Researcher: A polar glutamine sits near a pair of greasy leucines on a helix of our target, a bacterial luciferase-like domain-containing protein.

The target sequence is: MRFGIFYEHQLPRPWHEDSERQLIQDALDQVELADQLGIDYVWEVEHHFLEEYSHSSAPEVFLAACSQRTKNIRLGHGIILTAPHYNHPARTAERVAMLDLVSNGRVEFGSGESGSIAEMGGYHIDPPLKRPMWREGLEVALRCMTETPFPGYEGTYVSMPPRNVVPKPVQKPHPPLWVACSRRETILLAAQAGIGALTFAFIDPEEARTWVRDYEQTLADSCVPIGKAVNPQVACVTPMMLHRDERTAIARGLEGGNFFGYSLSHY

The binder, a nanobody, starts as: QLQLVESGGGLVQAGGSMRLSCAASGSIAGYIMGWHRQAPGKQRELVAAIFLDKTYYDDSVKGRFTISRDNTKNTVYLQMNSLKVEDTAVYYCARTAMLSGSKLYWGQGTQVTVSS

Co-folded model of the target and the binder:
């Protein structure tokens, strides 16, 4: 079982002149400690305009700083937004590859759609289109990472001429892929795409086992990989408050502090 | 609201031993628990931390200090042996907020004074 620590960079008011600097510096110190304590993943969110909820609008910058203070912890996008309005897919590919290079292959590439009206509105994303925009953006980014040269692309949301996109990631064919999942149907989407399901929903252990079983069945029956490799993993947040079972414990705090553990089917 | 209460501090002669305790009002299982110290005129520094069966120690205390915990009592311990005058500080217990990872929950501290 592997463990992760999740960063939203929440900052409750009132704010003072040093609040944001202190928040980020404390997070860097904690990721360094987490690495020394054998925590397997750091996951960094991408959010925009959400004030007290998150100050994490450039997660790749934070993760790059983490990479230089750590040796083993994996550096996860939990998640970045791949609709082209947030980031052009070539820019997404370039940033993910650069992070993978500076970290010597420790990147986990999680993507998502956003559920926030403030974010979608700020970037002029029509909410019914967020899923197809996410998927097209991700597909173009993955082709930018893996094809030499990239032969160009003409789609619904992205038009890009042929280019040699550099740099390329250390991890081949690309970093392990994940998608943010808040509902059961999104977990099945992850399985159908052959990518990891990164859940942030609180679920009890019995329900978590059901979701993992459904994921594994869907992966076996109907997977059409979105990337060049399958990432058959499920990560979840679960209340593991058993005094006797410290090694598998996942704690949920009322202040929003949780580890999440995940069970993997090995391939 | 989570509360952390340190105890066990006091005066001790150099070369002596002391055990600090940190009682939590809630679960400590599955969290990073730590001991920090702040000497007069200095910044607060991490001394030791524990997560599951893994521990971290500052180089200044390796081999002399031992962090441990009892999850059934929601209590973290710091055993301090071969104490030096430079170990004199206020010692604080801390717990990490793992979904807002940079946030720490602090106790009020306990004074440790090492006399020569």
């Amino acid at each position: 079982m592997r463990f992760g620590i999740f960063y939203e960079h929440q900052l409750p008011r009132p704010w003072h002149e040093d609040s944001e600097r202190q928040l980020i510096q404390d997070a860097l110190d904690q990721v360094e400690l987490a690495d020394q304590l054998g925590i397997d993943y750091v996951w960094e969110v991408e959010h925009h305009f959400l004030e007290e909820y998150s100050h994490s609008s450039a997660p790749e910058v934070f993760l790059a700083a983490c990479s230089q203070r750590t040796k083993n912890i994996r550096l996860g996008h939990g998640i970045i937004l791949t609709a082209p309005h947030y980031n052009h897919p070539a820019r997404t590919a370039e940033r993910v590859a650069m992070l993978d290079l500076v970290s010597n292959g420790r990147v986990e590439f999680g993507s998502g759609e956003s559920g926030s009206i403030a974010e979608m509105g700020g970037y002029h994303i029509d909410p019914p289109l967020k899923r197809p925009m996410w998927r097209e953006g991700l597909e173009v980014a993955l082709r930018c990472m893996t094809e030499t040269p990239f032969p160009g692309y003409e789609g619904t949301y992205v038009s890009m001429p042929p280019r040699n996109v550099v740099p390329k990631p250390v991890q081949k064919p690309h970093p392990p892929l994940w998608v943010a999942c808040s509902r059961r149907e999104t977990i099945l989407l992850a399985a159908q795409a052959g990518i990891g399901a990164l859940t942030f929903a609180f679920i009890d252990p019995e329900e978590a086992r059901t979701w993992v079983r459904d994921y594994e069945q869907t992966l076996a029956d109907s997977c059409v990989p979105i990337g060049k490799a399958v990432n058959p993993q499920v990560a979840c947040v679960t209340p593991m408050m058993l005094h006797r079972d410290e090694r598998t414990a996942i704690a949920r705090g009322l202040e929003g502090g949780n580890f999440f553990g995940y069970s993997l089917s090995h391939y | 609201q989570l509360q952390l209460v340190e105890s066990g501090g006091g005066l001790v002669q150099a070369g002596g031993s002391m055990r600090l305790s940190c009682a939590a009002s809630g679960s400590i299982a599955g969290y990073i628990m730590g001991w920090h110290r702040q000497a007069p005129g200095k910044q607060r520094e991490l001394v030791a931390a524990i997560f599951l069966d893994k521990t971290y120690y500052d180089d200044s205390v390796k081999g002399r200090f031992t962090i441990s915990r009892d999850n059934t009592k929601n209590t973290v311990y710091l055993q301090m042996n071969s104490l030096k005058v430079e170990d004199t500080a206020v010692y604080y217990c801390a717990r990490t907020a793992m979904l807002s990872g940079s946030k720490l929950y602090w106790g009020q501290g306990t004074q440790v004074t090492v006399s020569s």

Modeller: All structures and outcomes here are predictions, and experiments might show something different. Numbering is sequential along each chain, without an antibody scheme. Each variant is compared with the template, the best design so far.

Researcher: What does Y56F+S102T+L104S do to the binder?

Modeller: In CDR2, Y56 rests against target L33 and Q36. In CDR3, S102 meets target D26 and A27 and hydrogen-bonds through its backbone to Q30, which binder L104 grazes. The variant is a predicted loss. The pose shifts, F56 meets target Q36 and L37, T102 leaves the helix, and S104 has no lasting partner. Losing the Q30 bond may contribute.

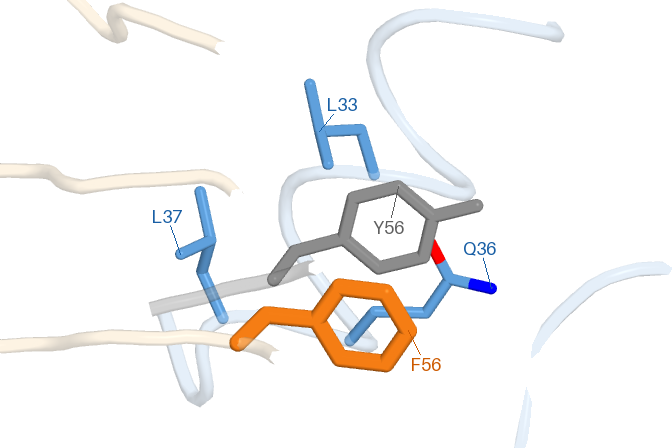
Binder Y56F beside target L33, Q36 and L37, with the old side chain gray, the new one orange and target residues blue. The close-ups each come from a single predicted structure, whose polar contacts are dashed; a bond that most other predictions lack is treated as absent in the text.

Researcher: And K54R+Y56H+S100G?

Modeller: CDR2's K54 lies against target L37, Y56 against L33 and Q36, and CDR3's S100 brushes F6 and Q10. This combination outperforms in silico and becomes the template. In an adjusted pose, R54 hydrogen-bonds to the target backbone at L37 and G38, H56 to Q36, and G100 backbone to backbone with F6. Arginine's multiple donors, histidine's ring nitrogens and glycine's flexibility could all contribute.

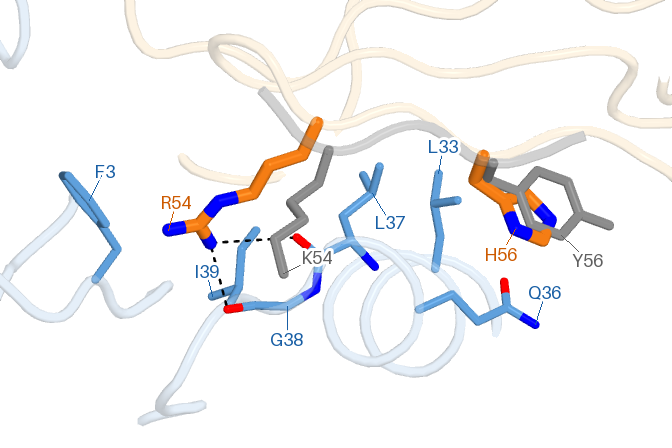
Binder K54R+Y56H with target L33, Q36, L37 and G38.

Researcher: What about G30F+I32L in CDR1?

Modeller: Binder G30 hardly reaches target M240, while I32 sits against L37 and I39. The pair is expected to hurt. The binder moves, F30 finds target F3, and L32 trades I39 for L33. Leucine's different branching may fit this hydrophobic patch less well, though neither mutation is isolated.

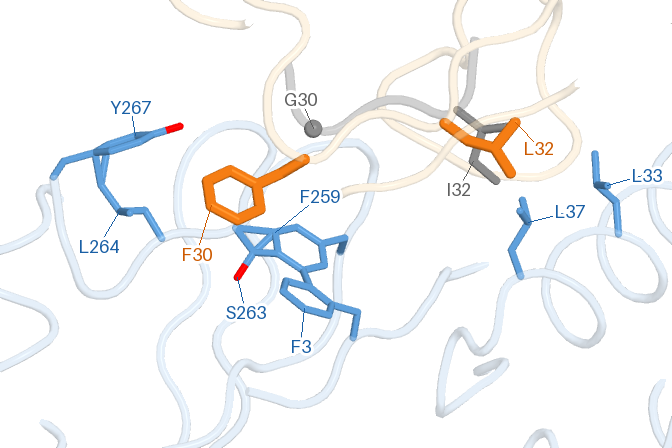
Binder G30F+I32L with target F3, L33 and L37.

Researcher: How does R54Y+A97V+G101Q fare?

Modeller: R54 bonds to the target backbone at L37 and G38. In CDR3, A97 and G101 skim target Q30, and G101 also Y7. The predicted loss is large. No reliable pose emerges, so contacts cannot explain it, although tyrosine is unlikely to reproduce arginine's hydrogen bonds.

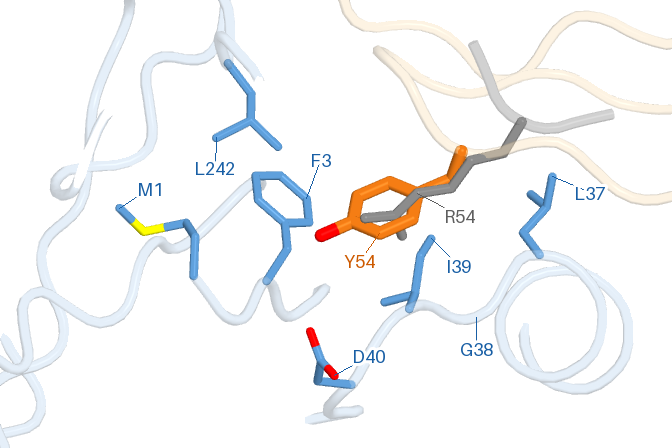
Binder R54Y near target F3, L37, G38 and I39.

Researcher: What happens with R54V+L99F?

Modeller: R54 has those same backbone bonds, and CDR3's L99 lightly touches target F6 and N258 through F260. The variant underperforms in silico. As the pose changes, V54 retains target L37 without the bonds, F99 meets F6 and Y262, and binder H56 loses packing against Q36 and L37. The aromatic contacts probably cannot make up for a looser CDR2.

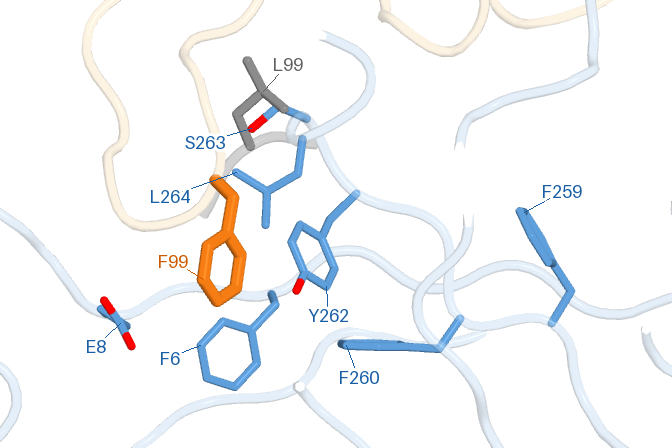
Binder L99F among target F6, F259, F260 and Y262.

Researcher: And G26E+R54W+H56T?

Modeller: CDR1's G26 has no stable partner, whereas R54 bonds to target L37 and G38, and H56 lies along L33, Q36 and L37. These mutations are expected to reduce affinity sharply. The pose is too uncertain to read, but replacing both hydrogen-bonding CDR2 side chains is a plausible cause.

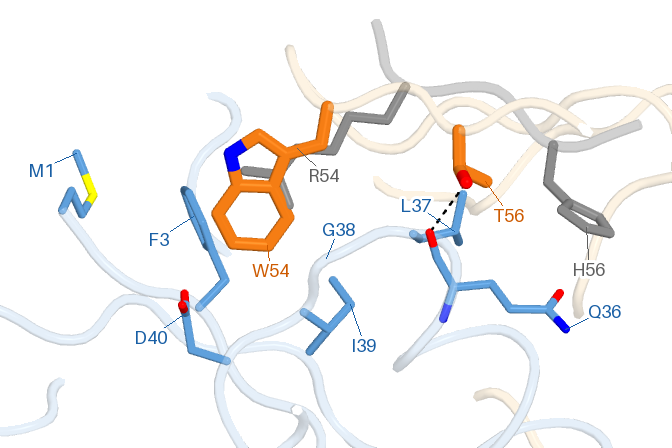
Binder R54W+H56T near target Q36, L37 and G38.

Researcher: What comes of L99G+S102G+L104T?

Modeller: L99 sits loosely by target F6, S102 engages L23, A27 and Q30, and L104 grazes Q30. Predicted binding is about unchanged, so the template stays. The binder resettles, with the G99 backbone bonding to target Y7, G102 keeping the Q30 bond and T104 free. Packing is both gained and lost elsewhere, so the effects may cancel.

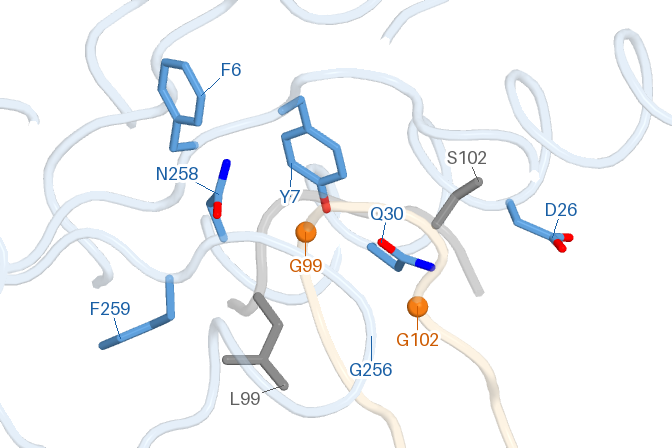
Binder L99G+S102G with target F6, Y7, D26 and Q30.

Researcher: What about I32A+M98V?

Modeller: I32 contacts target L37 and I39, and CDR3's M98 nestles among I5, I39 and F260. This variant underperforms badly in silico. There is no trustworthy pose to inspect, but shortening both side chains might leave the hydrophobic patch poorly filled.

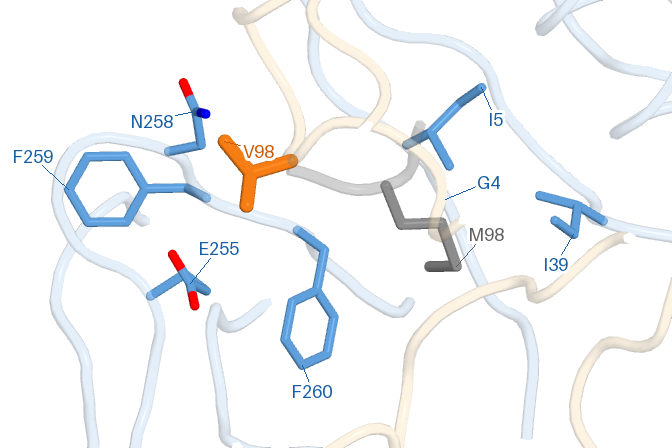
Binder M98V, laid onto the template's pose, near target I5, I39 and F260.

Researcher: And G30N+M98W?

Modeller: Binder G30 only brushes target M240, and M98 occupies that same patch. No real change in affinity is expected, and the template stands. The pose shifts, leaving neither N30 nor W98 in steady contact. The contacts do not explain why losing methionine's packing is tolerated.

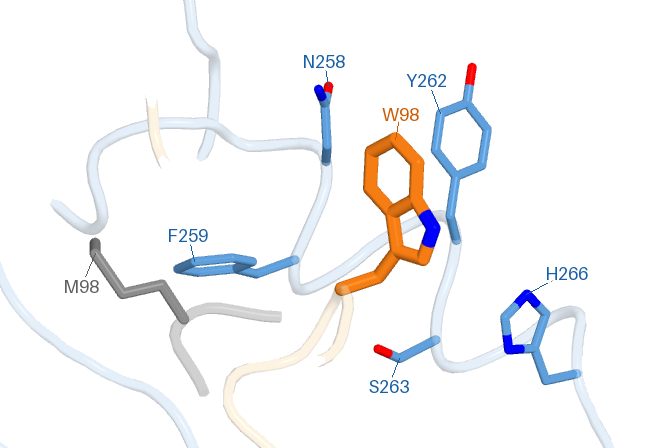
Binder M98W, with the old binder laid onto the new pose, near target N258, F259 and Y262.

Researcher: How does I32L+L99Q+L104H compare?

Modeller: I32 leans on target L37 and I39, while L99 and L104 make glancing contacts around F6 and Q30 respectively. It is a large predicted loss. In the altered pose, L32 again swaps target I39 for L33, and Q99 and H104 remain marginal. Both variants containing I32L do worse, which casts suspicion on it, but these modest contact changes do not explain the size of the drop.

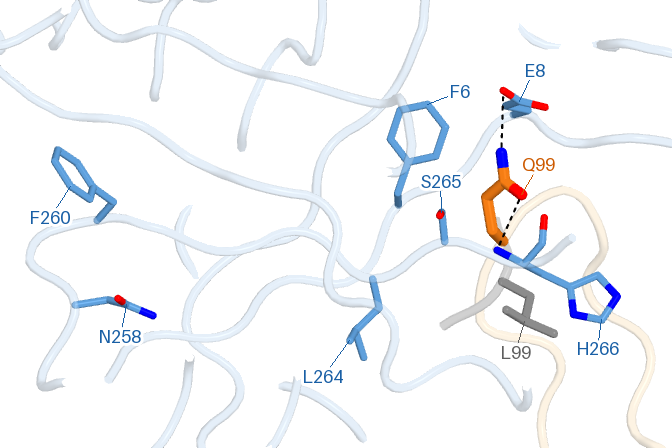
Binder L99Q near target F6, E8 and L264.

Researcher: What does A97D+L104F do?

Modeller: A97 and L104 both scarcely reach target Q30. The pair is expected to enhance affinity and is carried forward. With a shift in pose, F104 lies against target D26 and Q30, while D97 has no consistent partner. Binder I32 adds target L33 and A34, and S102 bonds to H9. The broad phenyl ring may cover the helix better, though aspartate could help indirectly by shaping CDR3.

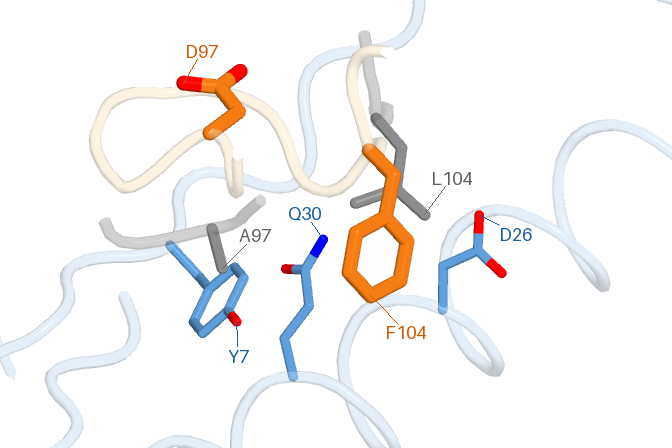
Binder A97D+L104F with target Y7, D26 and Q30.

Researcher: And T96I+L99G?

Modeller: In this template, CDR3's T96 touches target Q30, and L99 rests on F6 and F260. The result is a predicted gain, and both mutations join the template. I96 keeps the Q30 contact, and the G99 backbone bonds to target Y7 and Q30. Binder D97 and M98 also engage Q30, although I32 loses some packing. Glycine may let the loop settle closer, but the earlier variant containing L99G was neutral, so context probably matters.

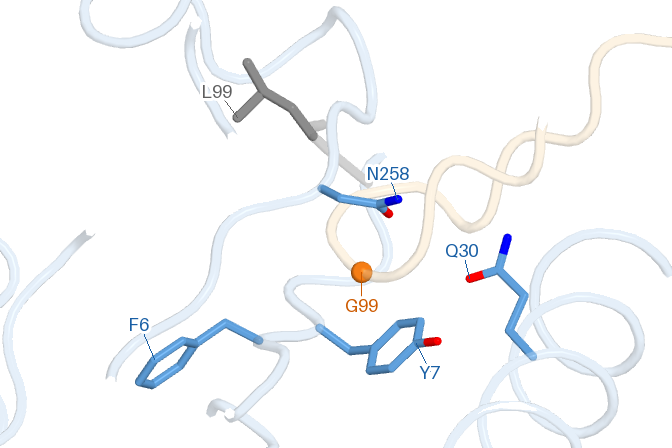
Binder L99G, with the old binder laid onto the new pose, beside target F6, Y7 and Q30.

Researcher: What about D97Y+G99L?

Modeller: D97 and G99 both hydrogen-bond through their backbones to target Q30, and G99 also to Y7. Replacing them is expected to hurt. The binder repositions, with Y97 against target I5 and Y7 and bonded to the F6 backbone, and L99 against F6 and R252. Their former bonds vanish, and binder M98 loses target I5, suggesting that the added bulk displaces the loop.

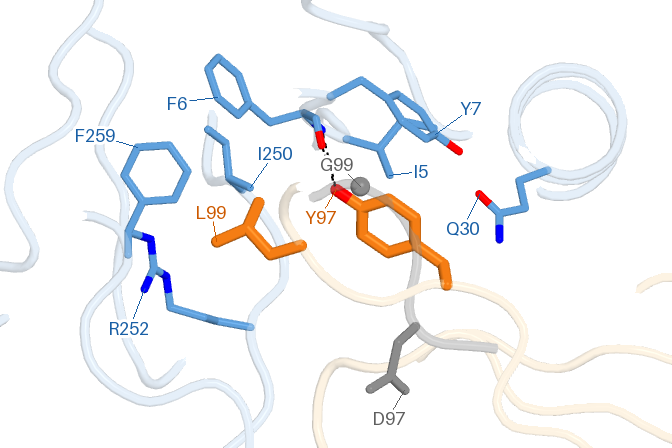
Binder D97Y+G99L with target I5, F6, Y7, Q30 and R252.

Researcher: How does G30N+G101E fare?

Modeller: Binder G30 skims target M240, and G101 skims Q10 and L23. The variant underperforms in silico. N30 reaches target L242 and E101 meets Q10 and P12, but binder F51 loses L37 and S102 loses its bond to L23. Since G30N appeared in a neutral variant, glutamate is the likelier cause, perhaps by restricting the loop.

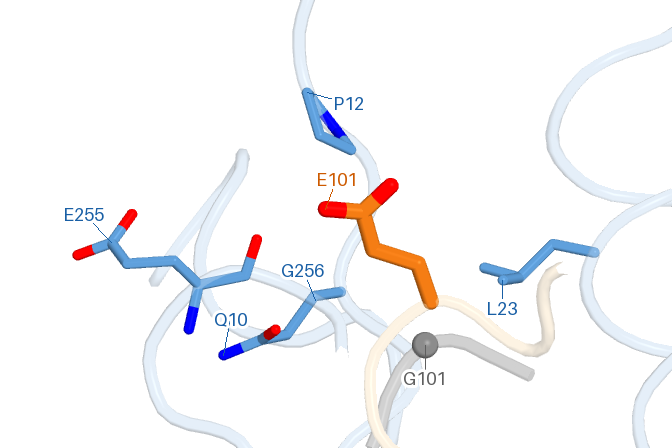
Binder G101E near target Q10, P12 and L23.

Researcher: Which design is best overall?

Modeller: The one carrying K54R+Y56H+T96I+A97D+L99G+S100G+L104F, a large predicted gain over the start with a confidently modelled interface.

Its sequence is: QLQLVESGGGLVQAGGSMRLSCAASGSIAGYIMGWHRQAPGKQRELVAAIFLDRTHYDDSVKGRFTISRDNTKNTVYLQMNSLKVEDTAVYYCARIDMGGGSKFYWGQGTQVTVSS

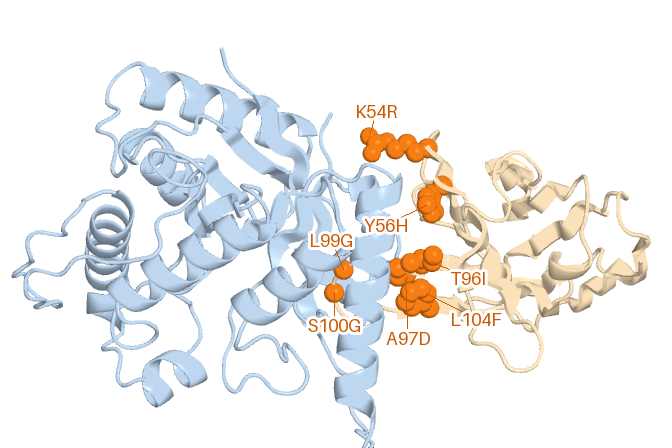
The final complex, with the target pale blue, the binder pale orange and side chains that differ from the start as orange spheres.

Researcher: So what does this target want from a binder?

Modeller: The predictions favor hydrophobic cover for target F3, L33, L37 and I39, supplied by binder I32, L46, A49, F51 and L52. Alongside, they favor hydrogen-bonding side chains: R54 for the target backbone at L37 and G38, and H56 for Q36.

In CDR3, they favor glycines at 99 and 100, whose backbones bond along target F6 through Q10. Binder I96, M98 and F104 provide nonpolar packing around target Q30, while the backbones of D97, G99, S102 and K103 hydrogen-bond to it.

The mutations came in groups, so individual roles remain inferences. Still, the predictions argue against replacing binder R54 or I32, enlarging G101, or adding CDR3 bulk at the expense of backbone hydrogen bonds.